Engineer: The target is a putative Activator of Hsp90 ATPase 1 family protein from Micrococcales, possibly one domain of it: MTETQVEQTEDAATVAVSRMIAAPPVHVWEVLVSPPGSEAILGRGATLGSKGQSWHSDEGSVGCVRSFHPVEQIRVSWHETPDAPRSVVEIDVVPDGTSTRVDLRHDRVSGDVSSDEARWNAALDRFADVVAR

The starting design is a 77-residue minibinder: SDEEEEEEEEAYLERLYRFLRQTFREYRAANNAEAREHIRRQFRLVYRLLKDYDGFSPRMRRLFRRLFEEMRRALAQ

Backbone model:
Amino acid sequence: MTETQVEQTEDAATVAVSRMIAAPPVHVWEVLVSPPGSEAILGRGATLGSKGQSWHSDEGSVGCVRSFHPVEQIRVSWHETPDAPRSVVEIDVVPDGTSTRVDLRHDRVSGDVSSDEARWNAALDRFADVVAR
Amino acid sequence: SDEEEEEEEEAYLERLYRFLRQTFREYRAANNAEAREHIRRQFRLVYRLLKDYDGFSPRMRRLFRRLFEEMRRALAQ
């Protein structure tokens, strides 16, 4: 599986989704760190800042930027609600010819990964729409 | 570990440097104004994204500073 893969053990689960976007990586990155792009992925109200900055969405999700590599990767901690267990979401911006592949990986300690796959596929679809604007 | 983080940071910056060098080569090879303007816009954006980036080693800071100076000079033409 190269675009969507779900791997699960008794104690941990990983969701990996991907989306091809017809735009150069620098532009995709610019959108990703802009409010429309970050809100498309993390939820309305969730703006990405620099490493160490926290964000919070209208839907209740919260997190903090754990790693920030311009044009290449962002990693955030993720809580679906403020009292939910911490997990990690990693977003990679990967050059692919004249286009860009955006890879999103969500690593949980435990939980239901089937709803995560739907969430993150929808998030990447919204993000692609923002890039196309 | 701190050593692993430093190695990952340096590797990231080396990958980015190679990518930007390739982009610069494409700018210089472009044979129409539209292509050059598109690439010029990308360089300005990258500069804005990286000017406050605090993960540079001294070596990578020098390499990127030289690259940006080369790009600035080429874009002024």

How does it sit?

Analyst: All the structures and binding effects here come from computer prediction, not from bench experiments. The binder's first helix places Glu9, Tyr12 and Arg15 against the target's His69, Pro70 and Glu72, while its Phe19 reaches Val26. From the second helix, Gln42, Leu45, Val46 and Leu49 cover the target's Pro24, Val26, Trp29 and Glu30. The binder's Leu50 and loop residue Tyr53 rest against Pro70.

Engineer: What does Leu45→Ile do?

Analyst: It brings a large predicted gain and becomes the incumbent, the design to beat. Like leucine, isoleucine lies against the target's Val26 and Glu30. Elsewhere, the binder's Phe19 reaches Pro25 and its Arg48 forms a salt bridge with Glu30. Branching closer to the backbone may let the second helix seat more snugly.

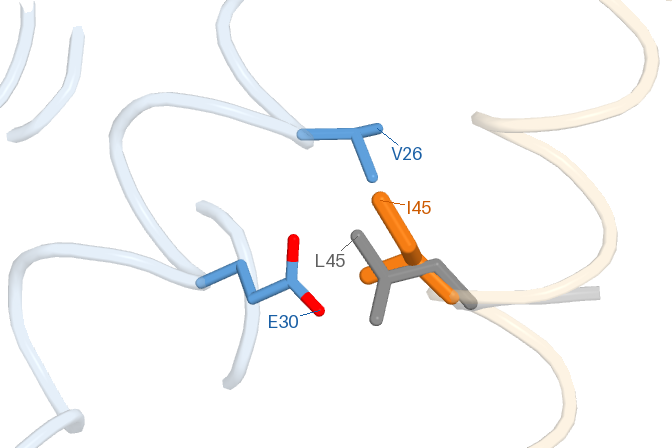
Leu45→Ile beside the target's Val26 and Glu30, with the old side chain gray, the new one orange and target residues blue. The close-ups each come from a single predicted structure, whose polar contacts are dashed; the text counts only contacts that most of the models share.

Engineer: And Gly55→Glu, in the binder's loop?

Analyst: That is predicted to be harmful. Glycine makes no steady contact, glutamate only grazes the target's Lys51, and the binder's Gln42 loses Val26. The loop may need glycine's backbone freedom more than it needs a charge.

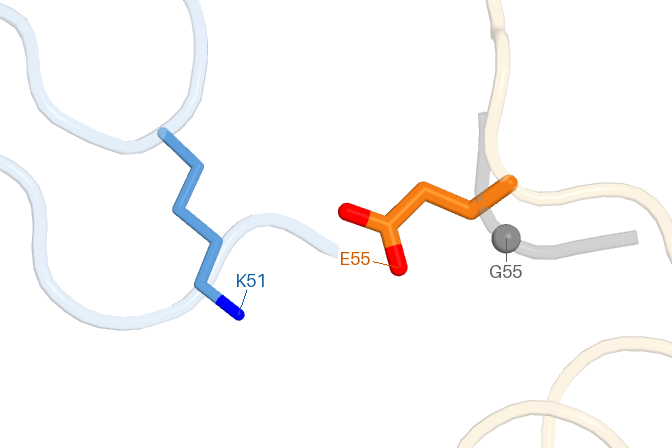
Gly55→Glu with the target's Lys51.

Engineer: How about Arg48→His?

Analyst: The prediction is about level, so arginine stays. The salt bridge to the target's Glu30 disappears and histidine makes no lasting contact. The bridge seems to contribute little, as is common for charge pairs exposed to water.

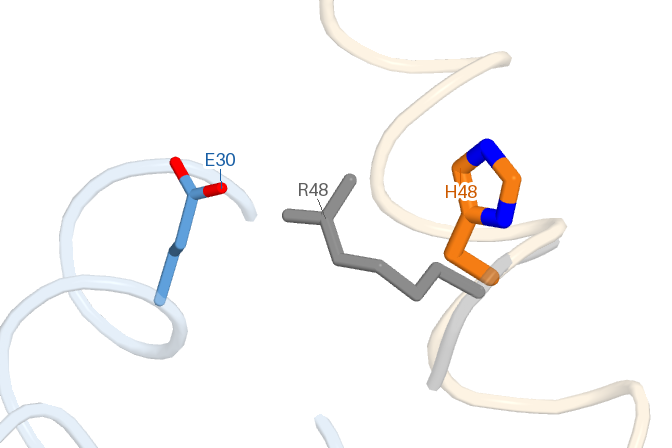
Arg48→His with the target's Glu30.

Engineer: What about Gln22→Arg together with His38→Glu?

Analyst: This variant comes out ahead in the prediction, and both substitutions enter the incumbent. Position 22 has no steady contact before or after. Glu38, unlike the histidine it replaces, hydrogen-bonds to and leans against the target's His27, which the binder's Arg41 now touches too. That makes Glu38 the likelier contributor, though neither substitution is tested alone.

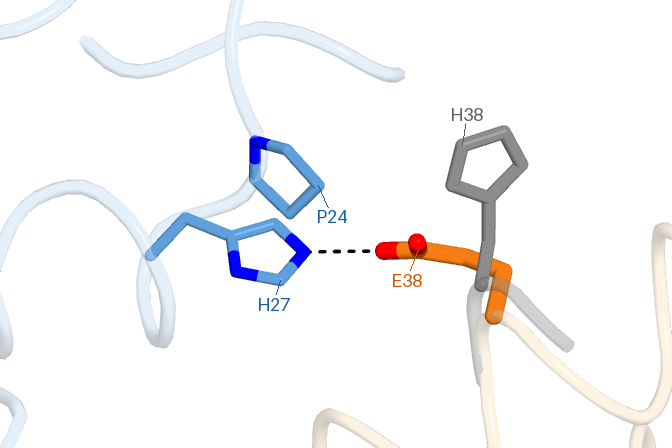
His38→Glu with the target's Pro24 and His27.

Engineer: Suppose we combine Ile45→Asn and Tyr53→Phe.

Analyst: The result is far less likely to bind, by the model. Asn45 only brushes the target's Val26 and Glu30, Phe53 lets go of Pro70, and the binder's Glu38 and Arg41 lose His27. A small polar amide is probably poor cover for valine, but either substitution could contribute.

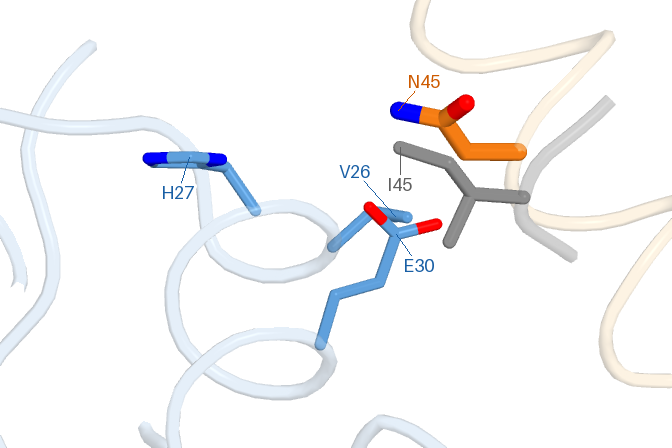
Ile45→Asn with the target's Val26, His27 and Glu30.

Engineer: And Tyr53→Phe paired with Glu9→His?

Analyst: That is a predicted loss. His9 preserves the hydrogen bond to the target's His69, whereas Phe53 again comes away from Pro70. Tyrosine's hydroxyl may help position the ring, although the lost charge at position 9 could also matter.

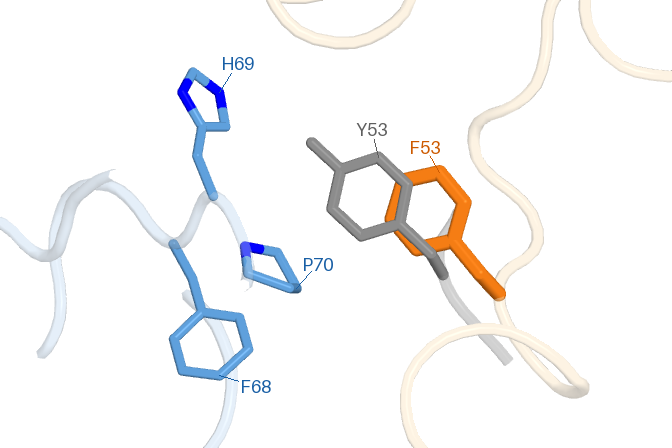
Tyr53→Phe with the target's Phe68, His69 and Pro70.

Engineer: What happens with Tyr12→His?

Analyst: It comes out behind in the prediction. Histidine keeps tyrosine's contacts with the target's His69, Pro70 and Glu72, including the hydrogen bond to Pro70's backbone, and adds a hydrogen bond to Glu72. The binder's Glu5 pairs with Lys51, while its Glu38 no longer leans on His27. These contacts don't readily explain the decline.

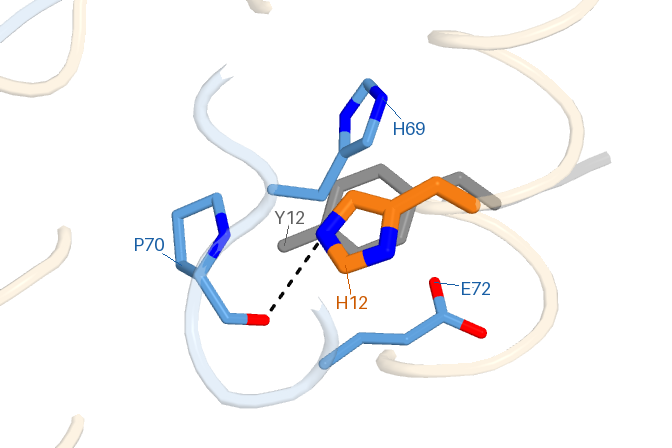
Tyr12→His with the target's His69, Pro70 and Glu72.

Engineer: How does Ile45→Asn fare with Arg48→Lys?

Analyst: The variant is expected to be a much weaker binder. Asn45 hydrogen-bonds to the target's Glu30 but abandons Val26, and Lys48 fails to keep the salt bridge. The binder's Glu38 and Arg41 lose His27, though its Glu5 gains Lys51. Since losing Arg48's bridge mattered little before, suspicion falls on asparagine: a hydrogen bond seems a poor trade for nonpolar cover.

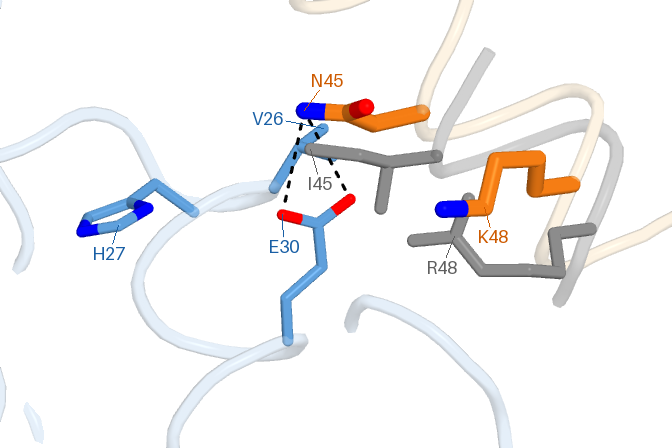
Ile45→Asn and Arg48→Lys with the target's Val26, His27 and Glu30.

Engineer: What of Thr23→Glu with Gln42→Leu?

Analyst: Together they are predicted to be harmful. Neither residue at 23 holds the target. Gln42 touches the target's Pro24 and Val26, but leucine keeps only Val26. The binder's Glu38 loses His27 and Ile45 loses Glu30, while Arg44 gains Glu30 and Leu49 gains Pro70. The second helix appears to shift, and which substitution is responsible is unclear.

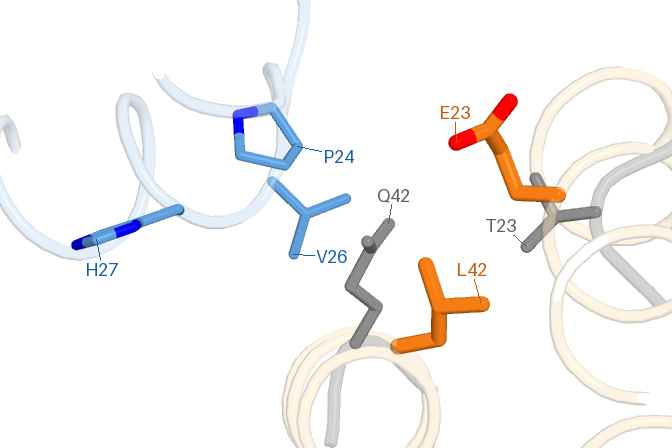
Gln42→Leu and Thr23→Glu with the target's Pro24, Val26 and His27.

Engineer: And Leu16→Met plus Leu49→Ile?

Analyst: By the model, that is less likely to bind. Met16 retains leucine's contact with the target's Val71, and Ile49 keeps Trp29 while adding Pro70. The binder's Tyr53 gains Phe68, with a hydrogen bond to its backbone, and Glu5 gains Lys51, but Glu38 and Arg41 lose His27. Even conservative swaps can apparently improve the fit in one place while loosening it in another.

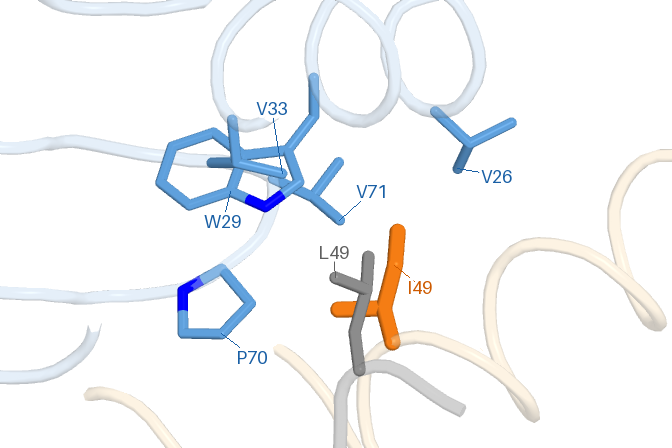
Leu49→Ile with the target's Val26, Trp29, Val33, Pro70 and Val71.

Engineer: What about Tyr12→Phe and Ile45→Phe?

Analyst: The pair falls behind in the prediction. Phe12 keeps tyrosine's neighbors but, lacking a hydroxyl, cannot hydrogen-bond to the target's Pro70 backbone. Phe45 adds Trp29 to Val26 and Glu30, and the binder's Leu49 gains Phe68 and Pro70, yet Glu38 and Arg41 lose His27. Either the missing hydroxyl or the added bulk could be the cost.

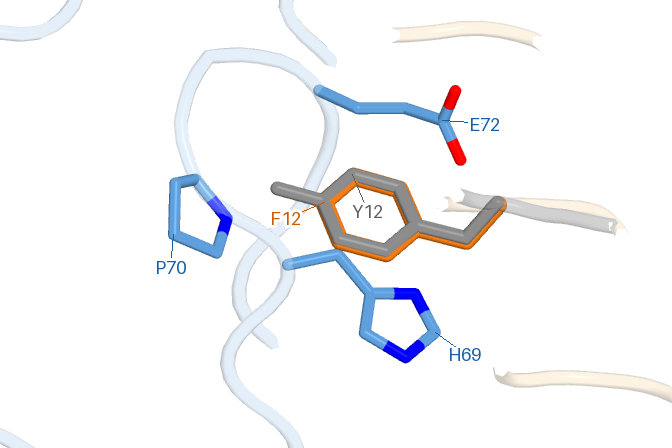
Tyr12→Phe with the target's His69, Pro70 and Glu72.

Engineer: And Ile45→Phe with Arg72→Lys, in the binder's third helix?

Analyst: This is expected to be a weaker binder. Position 72 makes no steady contact with either side chain. Phe45 again reaches the target's Trp29, and again the binder's Glu38 and Arg41 lose His27. The repetition suggests that the ring is too bulky to let the helix sit as it does with isoleucine.

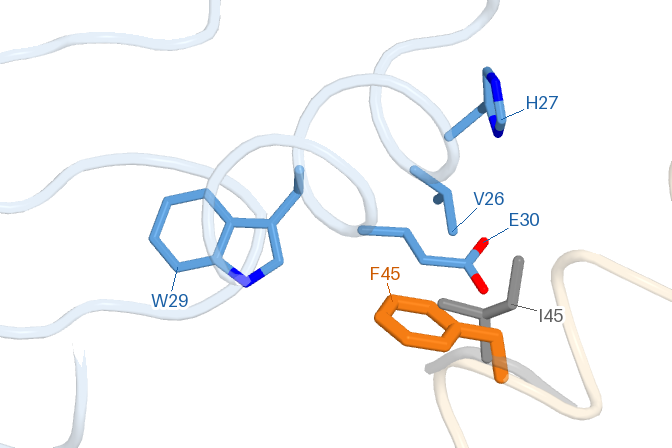
Ile45→Phe with the target's Val26, His27, Trp29 and Glu30.

Engineer: How do Glu38→Asp and Tyr53→Met compare?

Analyst: They give a predicted loss. Aspartate, one carbon shorter, misses the target's His27 and only skims Pro24, while Met53 gives up Pro70. The binder's Arg41 loses His27 and Leu50 loses Pro70, though Glu9 settles against His69. Both ends of the second helix lose contact, so the cost may be shared.

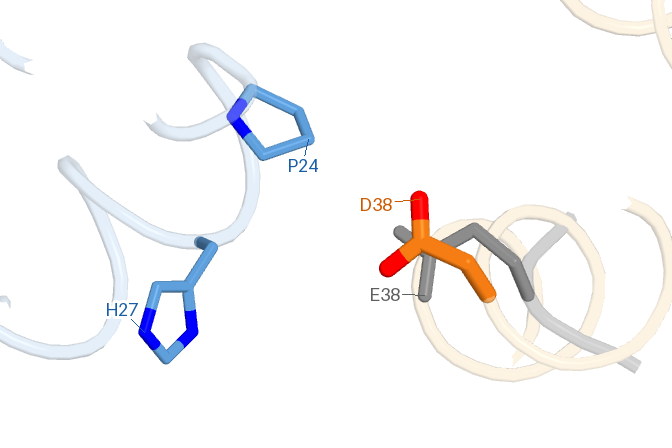
Glu38→Asp with the target's Pro24 and His27.

Engineer: What if we reverse a charge with Arg48→Asp?

Analyst: It is predicted to be harmless, with no real gain, so the incumbent stands. The bridge to the target's Glu30 goes, and aspartate finds no steady partner. As with histidine, the bridge appears dispensable.

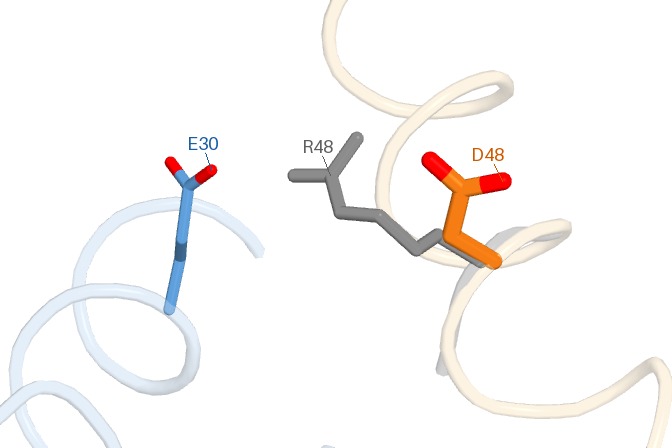
Arg48→Asp with the target's Glu30.

Engineer: And Glu8→Asp with Glu9→Asp?

Analyst: That variant is less likely to bind, by the model. Asp9 still hydrogen-bonds to the target's His69, and Asp8 grazes it where Glu8 has no steady contact. The binder's Glu5 gains Lys51 and Tyr53 gains His69, so contacts don't account for the result. Aspartate favors helices less than glutamate does, which might unsettle the first helix.

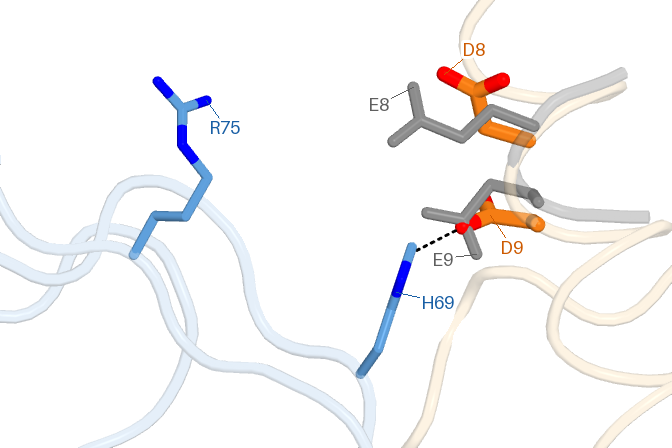
Glu9→Asp and Glu8→Asp with the target's His69 and Arg75.

Engineer: What does Tyr12→His do alongside Val46→Ala?

Analyst: This variant is expected to be a stronger binder and becomes the incumbent. His12 leaves the target's Pro70, stays against His69 and Glu72, hydrogen-bonds to Glu72 and reaches Gln73. Ala46 only brushes Val26, which valine rests against. The binder's Glu5 and Glu8 form salt bridges with Lys51 and Arg75, and Leu16 gains Pro70, while Glu38 and Arg41 lose His27.

Since His12 alone is a predicted loss, Ala46 seems to make the difference, either by itself or in combination. Its smaller size may let the binder settle in a way that suits the first helix.

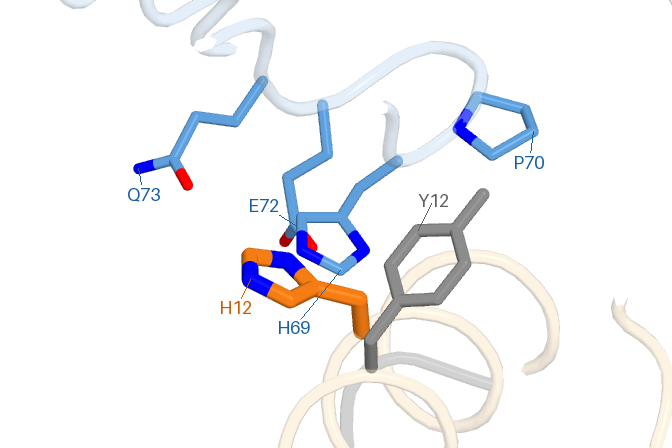
Tyr12→His with the target's His69, Pro70, Glu72 and Gln73.

Engineer: And Arg15→His?

Analyst: The prediction hardly moves, so arginine is kept. Histidine replaces the salt bridge to the target's Glu72 with a hydrogen bond and close packing. The binder's Leu16 gains a backbone hydrogen bond to Glu72 but loses Pro70, and His12 no longer lies against Glu72. The exchanges seem to cancel.

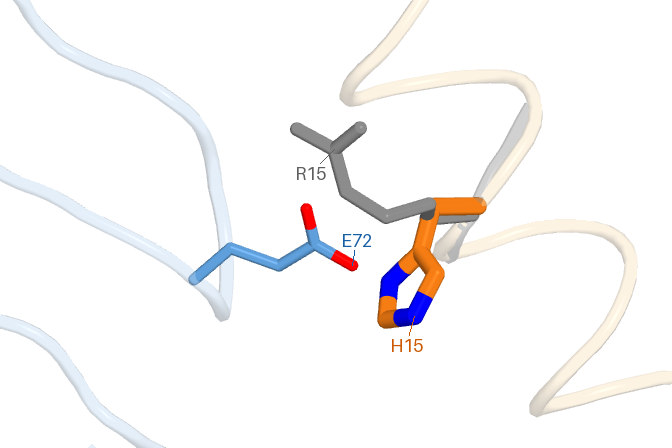
Arg15→His with the target's Glu72.

Engineer: Which design is best overall?

Analyst: The one carrying Tyr12→His, Gln22→Arg, His38→Glu, Leu45→Ile and Val46→Ala. It comes out far ahead of the start in the prediction, with a confidently modelled interface. Its sequence is: SDEEEEEEEEAHLERLYRFLRRTFREYRAANNAEAREEIRRQFRIAYRLLKDYDGFSPRMRRLFRRLFEEMRRALAQ

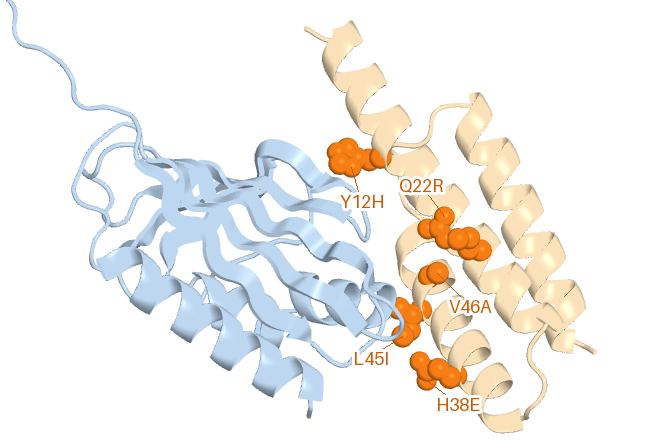
The final complex, with the target pale blue, the binder pale orange and side chains that differ from the start as orange spheres.

Engineer: So what does this target want from a binder?

Analyst: The predictions favor nonpolar cover over the target's Val26, Trp29 and Pro70. The clearest preference is isoleucine at binder position 45, supported by Leu49 and Leu50, with Gln42 against Pro24 and Val26. The binder's Leu16 covers Pro70 and Val71, Phe19 meets Pro25 and Pro95, and Tyr53 rests on Phe68 and Pro70.

Along the first helix, they favor polar partners: the binder's Glu5 for Lys51, Glu8 for Arg75, Glu9 beside His69, and arginine or histidine at 15 for Glu72. Histidine at 12 is favored only in the company of alanine at 46. Position 48 tolerates quite different side chains, and Glu38 remains in the best design without its contact to His27.

The predictions argue against glutamate in place of Gly55. On evidence from paired substitutions, they also disfavor asparagine or phenylalanine at 45, replacing Tyr53, and shortening the glutamates at 8, 9 and 38. Here, well-fitting side chains appear to count for more than an added hydrogen bond or salt bridge.